The binder covered a mostly helical surface of a DUF1476 domain-containing protein from Micavibrio aeruginosavorus, where exposed hydrophobic side chains lay among charged ones beside a short loop. All structures and effects described here came from computational prediction, and none was confirmed by experiment.

Target sequence: MSNINDREKAFETKYALDQEVMFRIEARAAKLFGLWLAEQAGMSSEDASKYAAGVVSANLDEPGFEDVKRAVRPLIAEKSLPVTEHMMDTQIDHFMEIARVQITEEKK

Starting binder, an 86-residue miniprotein: SEERRRELEDRLLRLAYEARRSARRAGAPADARRAARQVLKFVAALFPDEPPSVSDRDIREALDRLARLMPSLRRRVEEIIRVMDR

Co-folded model of the target and the binder:
Amino acid sequence: MSNINDREKAFETKYALDQEVMFRIEARAAKLFGLWLAEQAGMSSEDASKYAAGVVSANLDEPGFEDVKRAVRPLIAEKSLPVTEHMMDTQIDHFMEIARVQITEEKK
Amino acid sequence: SEERRRELEDRLLRLAYEARRSARRAGAPADARRAARQVLKFVAALFPDEPPSVSDRDIREALDRLARLMPSLRRRVEEIIRVMDR
Repeated sequence: MSNINDREKAFETKYALDQEVMFRIEARAAKLFGLWLAEQAGMSSEDASKYAAGVVSANLDEPGFEDVKRAVRPLIAEKSLPVTEHMMDTQIDHFMEIARVQITEEKK
Repeated sequence: SEERRRELEDRLLRLAYEARRSARRAGAPADARRAARQVLKFVAALFPDEPPSVSDRDIREALDRLARLMPSLRRRVEEIIRVMDR
């Protein structure tokens, strides 16, 4: 039966699955971005991992990466890192593409 | 042990997605949002393939708190705990 209710249910199911995959891509990208920024700040490998985990957890409240950018601005200011808002956007886009490839090539 | 770890990662990611989705809905209590954030932090500790920075005890405490604050997630939390106990 292909009526409006069947189409709406199929669309909602596909939309939910697409959002879960996008969530995984976003989480991976946020971690990679946090690790990159921690390296700019000269952190040890252990400290970098802890920092990146905090960055991933910040991407909870708002769509996109505004929570992530807000969370990392204190580090940029404290360490006087040469990282602009444009550079953050550029690096986030870069890591989103890397994450997309990694997630889609990981077998389940 | 690698298979168990990947199963835990997959289940934790799915739980984190559902917790974030629930926490973004209007009226989510601050404690529930904090519990969801902690689950996201555990997921981040598993990616990339690095030793976890948190103990199983810490993970269980956060999962129990999340299940109390978001009862709709209790079944998923219980499934994860069963995998952890294998």

Each mutant was compared with the parent sequence, meaning the best design up to that point.

## Arg21→Glu

Binder Arg21, in the first helix, had no assignable contacts because the starting design could not be placed reliably on the target. Reversing its charge left predicted binding essentially unchanged. The placement stayed uncertain, and Arg21 was retained.

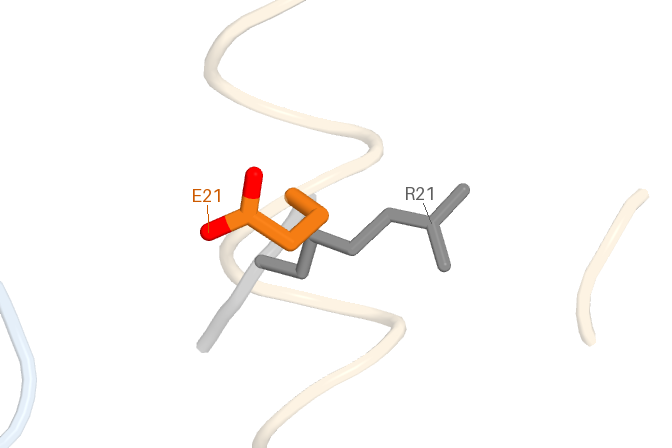
Arg21→Glu, with the old side chain gray and the new one orange; target residues, blue in these close-ups, were too distant to draw. In every panel, a dashed line is a polar contact in that particular model; the text follows the consensus of the predictions, so the two can differ.

## Phe47→Ala + Pro48→Gln

These binder residues lay in the loop after the second helix, also without known partners. The pair of substitutions was predicted to weaken binding and was dropped. With the docking still unresolved, no contact explained the loss.

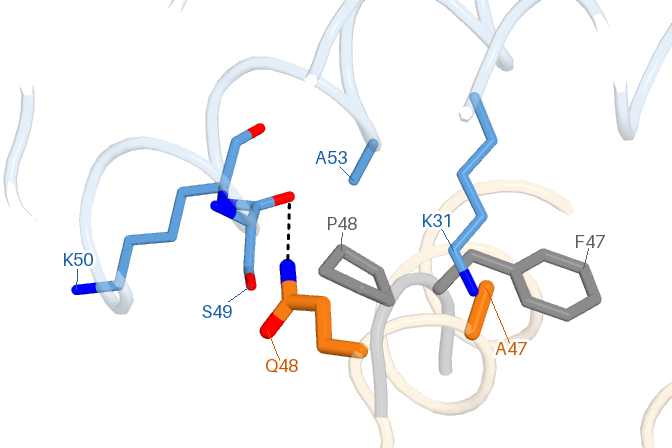
Phe47→Ala + Pro48→Gln near target Lys31, Ser49, Lys50 and Ala53, with the old binder overlaid on the new pose.

## Ala16→Pro + Tyr17→Val

Neither of these neighbors in the binder's first helix had defined contacts yet. Predicted binding weakened, so both stayed as they were. The mutant had no dependable pose either. Proline tends to break helices, but its effect could not be separated from valine's.

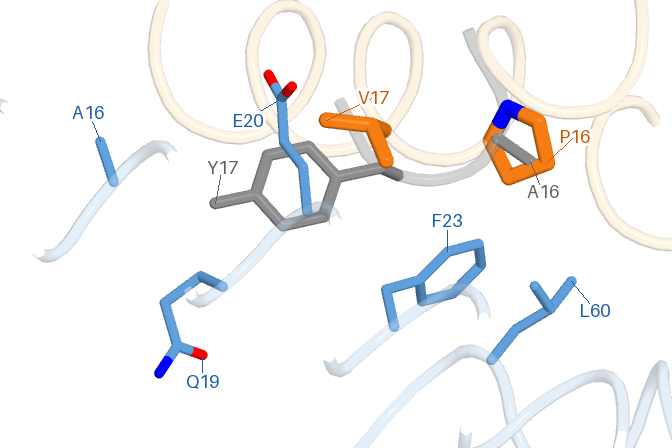
Ala16→Pro + Tyr17→Val near target Gln19, Glu20, Phe23 and Leu60.

## Lys41→Gly

Lys41 sat in the binder's second helix, its partners likewise unknown. Glycine was predicted to strengthen binding, and this mutant became the parent sequence. The binder now settled into a defined position, with Gly41 just grazing target Ala53 and Ser57. Removing a long, charged side chain probably let the helices approach each other.

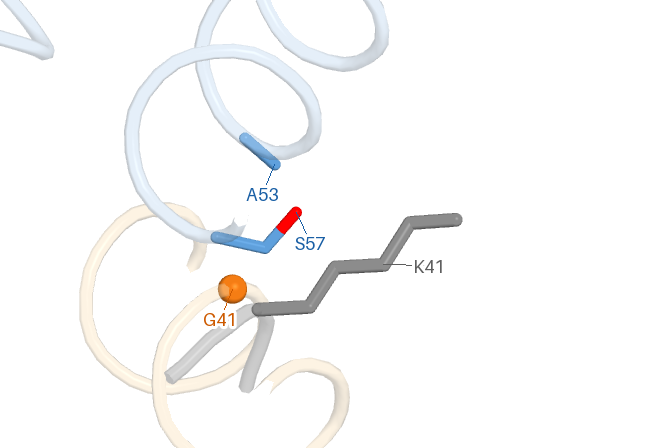
Lys41→Gly beside target Ala53 and Ser57.

## Ala16→Leu

Binder Ala16 rested against the ring of target Phe23. Leucine was predicted to weaken binding and was not kept. The pose became unreliable again, suggesting that there was room for a methyl group here but little more.

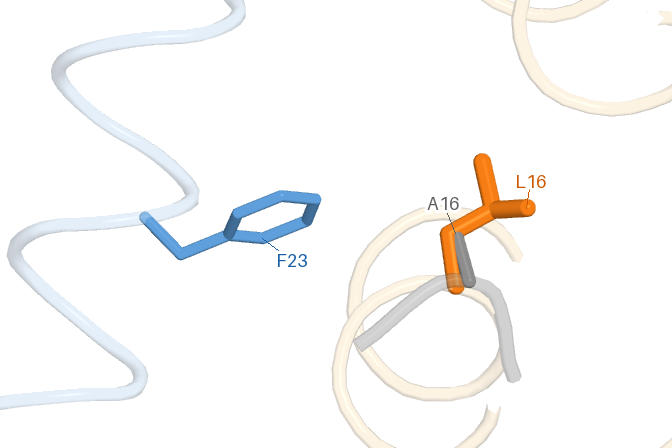
Ala16→Leu beside target Phe23.

## Ala23→Ile

Ala23, farther along the binder's first helix, made no consistent contact with the target. Isoleucine was predicted to strengthen binding greatly and joined the parent sequence. It only brushed target Leu60, too little to explain so large a gain. It may have firmed up the binder's own packing at the edge of that hydrophobic patch.

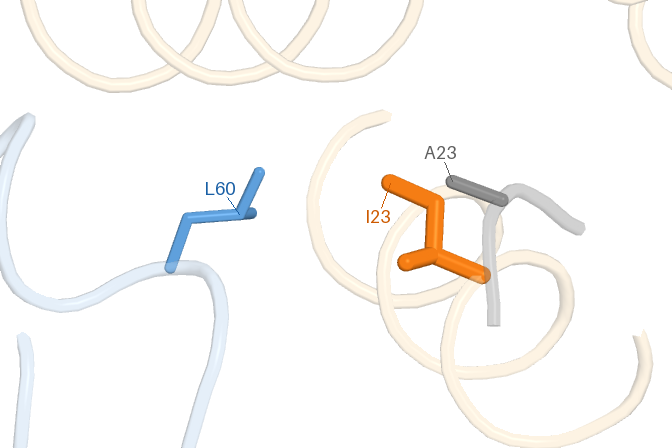
Ala23→Ile beside target Leu60.

## Ala36→Met

In the binder's second helix, Ala36 lightly touched target Leu60. Methionine weakened predicted binding sharply and was discarded. Met36 did press against that leucine, and binder Arg24 reached target Glu62, but binder Leu40 lost its hold on Leu60. The larger side chain apparently displaced an existing, better-fitting contact.

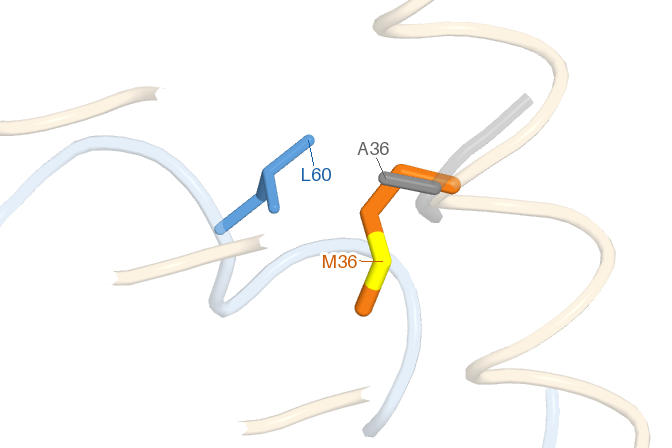
Ala36→Met beside target Leu60.

## Arg20→Leu

Binder Arg20, in the first helix, lay across target Phe23 and Leu60 and formed a salt bridge with target Glu26. Leucine was predicted to weaken binding severely, so arginine stayed. The mutant could no longer be placed with confidence. Arginine offers a long hydrocarbon stem and a charged, hydrogen-bonding tip, and this site probably needed the reach and polarity that leucine lacks.

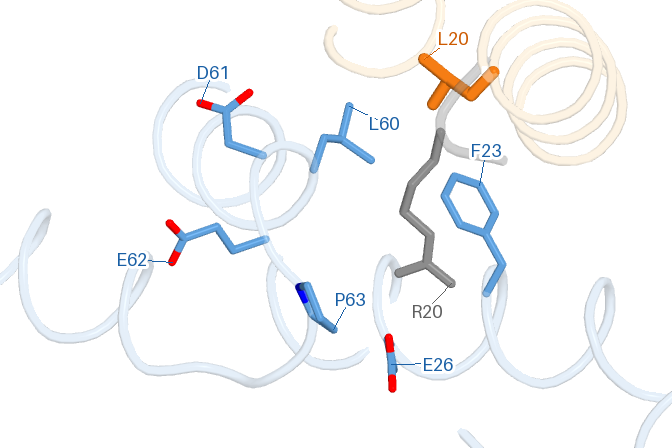
Arg20→Leu among target Phe23, Glu26, Leu60 and Glu62.

## Leu13→Ile

Leu13, in the binder's first helix, leaned on target Arg24. Its isomer made no appreciable difference to predicted binding, and leucine remained. Ile13 touched target Phe23 as well as Arg24, while a backbone hydrogen bond between binder Asp10 and target Arg24 disappeared and binder Glu50 paired with target Lys31. Either hydrophobic shape seemed to fit.

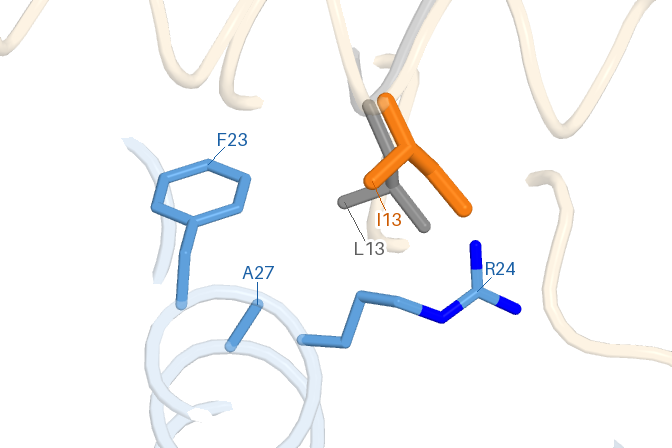
Leu13→Ile near target Phe23, Arg24 and Ala27.

## Tyr17→Val

Binder Tyr17 spread over target Gln19, Glu20 and Phe23. Valine, this time on its own, was predicted to weaken binding greatly and was rejected. It reached only Phe23, and new contacts elsewhere did not compensate. A short, branched side chain presumably could not replace what tyrosine supplied across this stretch of helix.

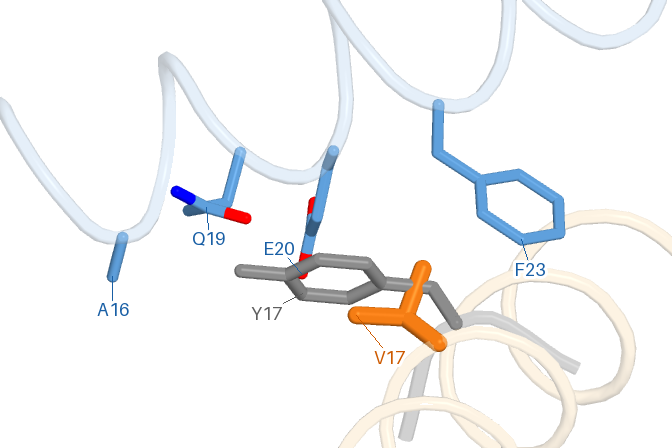
Tyr17→Val near target Gln19, Glu20 and Phe23.

## Gly41→Ala

Binder Gly41 skimmed target Ala53 and Ser57. Predicted binding was about the same with alanine, and glycine was kept. Ala41 made the same light contacts, so the earlier gain likely came from removing lysine, with no special need for glycine's flexibility.

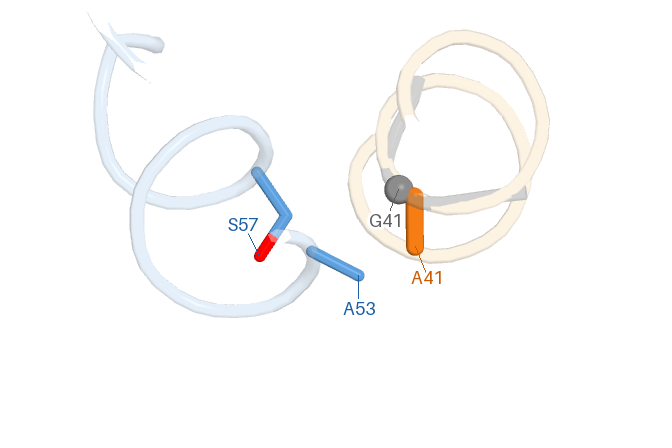
Gly41→Ala beside target Ala53 and Ser57.

## Asp31→Glu + Ser53→Val

Neither binder Asp31, in the second helix, nor binder Ser53, in the following loop, touched the target consistently. Together the substitutions were predicted to strengthen binding, and both entered the parent sequence.

Glu31 stayed clear of the target, whereas Val53 settled against target Glu46, Ser49 and Lys50, whose side chains offer carbon surface despite their polar ends. Binder Arg20 traded its salt bridge to target Glu26 for hydrogen bonds to the backbone of target Asn59 and Leu60. Valine's new contacts were a plausible cause, but neither substitution was tested alone.

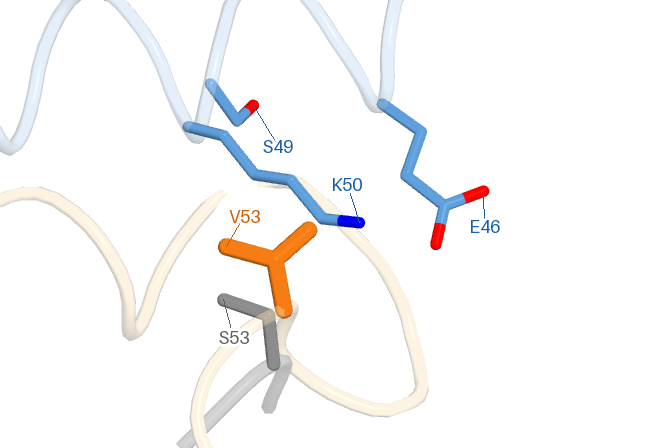
Ser53→Val beside target Glu46, Ser49 and Lys50.

## Ala16→Ile + Pro48→Phe

Binder Ala16 sat on target Phe23, and binder Pro48 had only glancing contact with target Ser49. This combination was predicted to weaken binding drastically and was abandoned. No reliable pose survived. Crowding at position 16 would fit the leucine result, though the bulky loop substitution could also have been responsible.

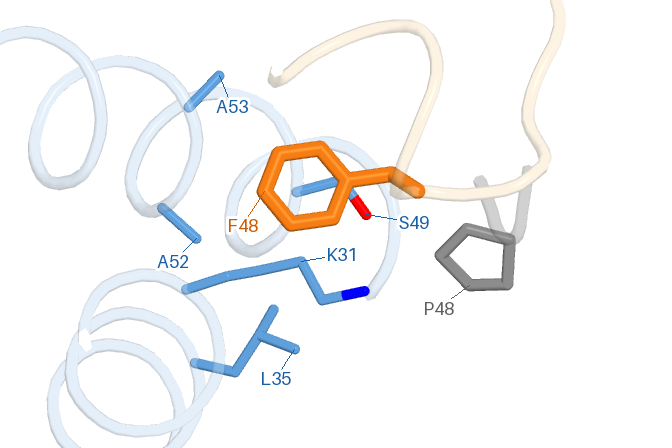
Pro48→Phe near target Lys31, Leu35, Ser49, Ala52 and Ala53.

## Tyr17→Phe

Binder Tyr17 still covered target Gln19, Glu20 and Phe23. Removing just its hydroxyl greatly weakened predicted binding, so tyrosine stayed. Phe17 touched the same residues, but binder Arg20 lost hydrogen bonds to the backbone of target Leu60 and Glu62 and returned to target Glu26. The hydroxyl may have suited these polar surroundings, although the local contacts did not explain the loss.

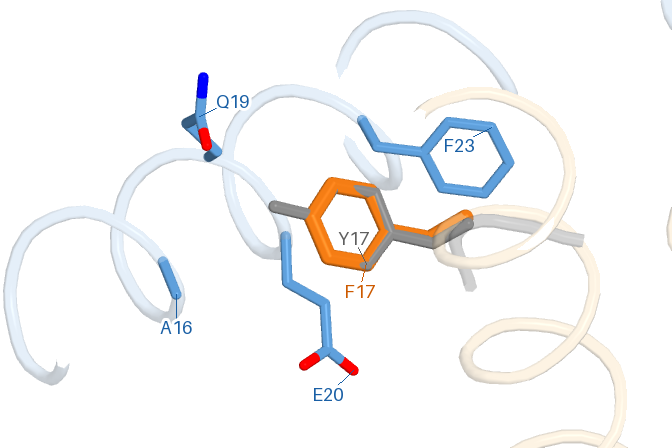
Tyr17→Phe near target Gln19, Glu20 and Phe23.

## Asp10→Gly

Early in the binder's first helix, Asp10 formed a salt bridge with target Arg24. Glycine was predicted to weaken binding substantially and was not adopted. Gly10 made no lasting contact, and binder Arg20 again slipped from the backbone of target Leu60 and Glu62. Both the missing charge pair and glycine's poor helix propensity could have contributed.

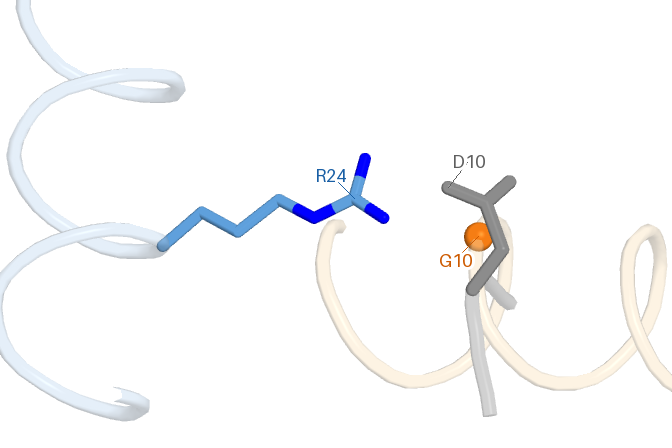
Asp10→Gly beside target Arg24.

## Arg14→Phe

Binder Arg14, a helical turn beyond Asp10, lay against target Glu20 and formed a salt bridge with it. Predicted binding weakened steeply with phenylalanine, and the parent sequence stood. The ring still touched Glu20 but could not pair with its charge, the likeliest reason for the loss. Binder Arg20 also gave up its hydrogen bonds to the target backbone.

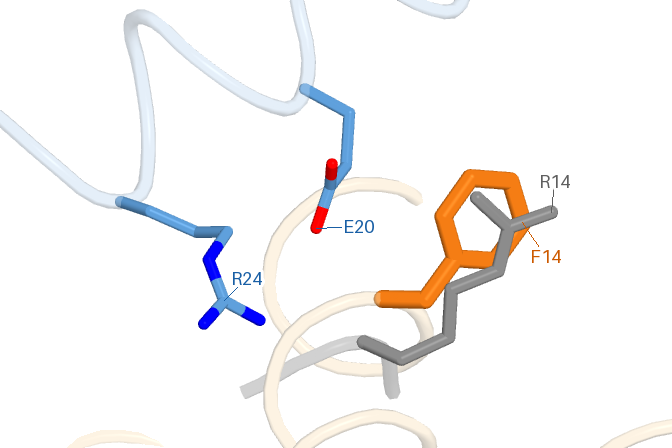
Arg14→Phe near target Glu20 and Arg24.

## The resulting design

The best design carried Ala23→Ile + Asp31→Glu + Lys41→Gly + Ser53→Val. It had a confidently modelled interface and was predicted to bind far more strongly than the starting sequence.

Final binder: SEERRRELEDRLLRLAYEARRSIRRAGAPAEARRAARQVLGFVAALFPDEPPVVSDRDIREALDRLARLMPSLRRRVEEIIRVMDR

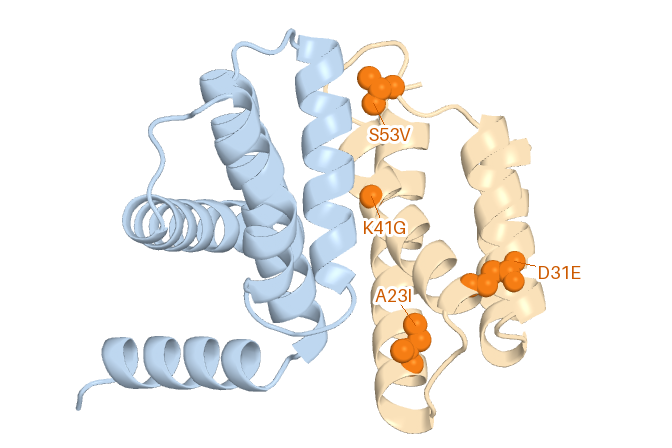
The final complex, with the target pale blue, the binder pale orange and the side chains that differ from the start as orange spheres.

## What this target wants

The predictions favored a first binder helix fitted closely around target Phe23, with leucine or isoleucine at 13, alanine at 16 and tyrosine at 17. Complementary charges lay alongside, binder Asp10 facing target Arg24 and binder Arg14 facing target Glu20. Binder Arg20 stretched from target Phe23 to the backbone of Asn59, Leu60 and Glu62, and isoleucine was strongly preferred over alanine at binder position 23.

On the second helix, the predictions favored small residues at 36 and 41. Binder Leu40 covered target Phe23, Val56 and Leu60, binder Arg37 paired with target Asp61, and binder Ala44 and Phe47 made backbone hydrogen bonds with target Lys31. In the loop, binder Asp49 hydrogen-bonded to target Ser45 and Ser49. None of these positions, 37, 40, 44, 47 and 49, was varied alone, and binder Val53 was favored only in company with Glu31.

The predictions argued against bulk at binder positions 16, 36 and 41, against replacing Tyr17 even with phenylalanine, and against removing the charges at 10, 14 and 20.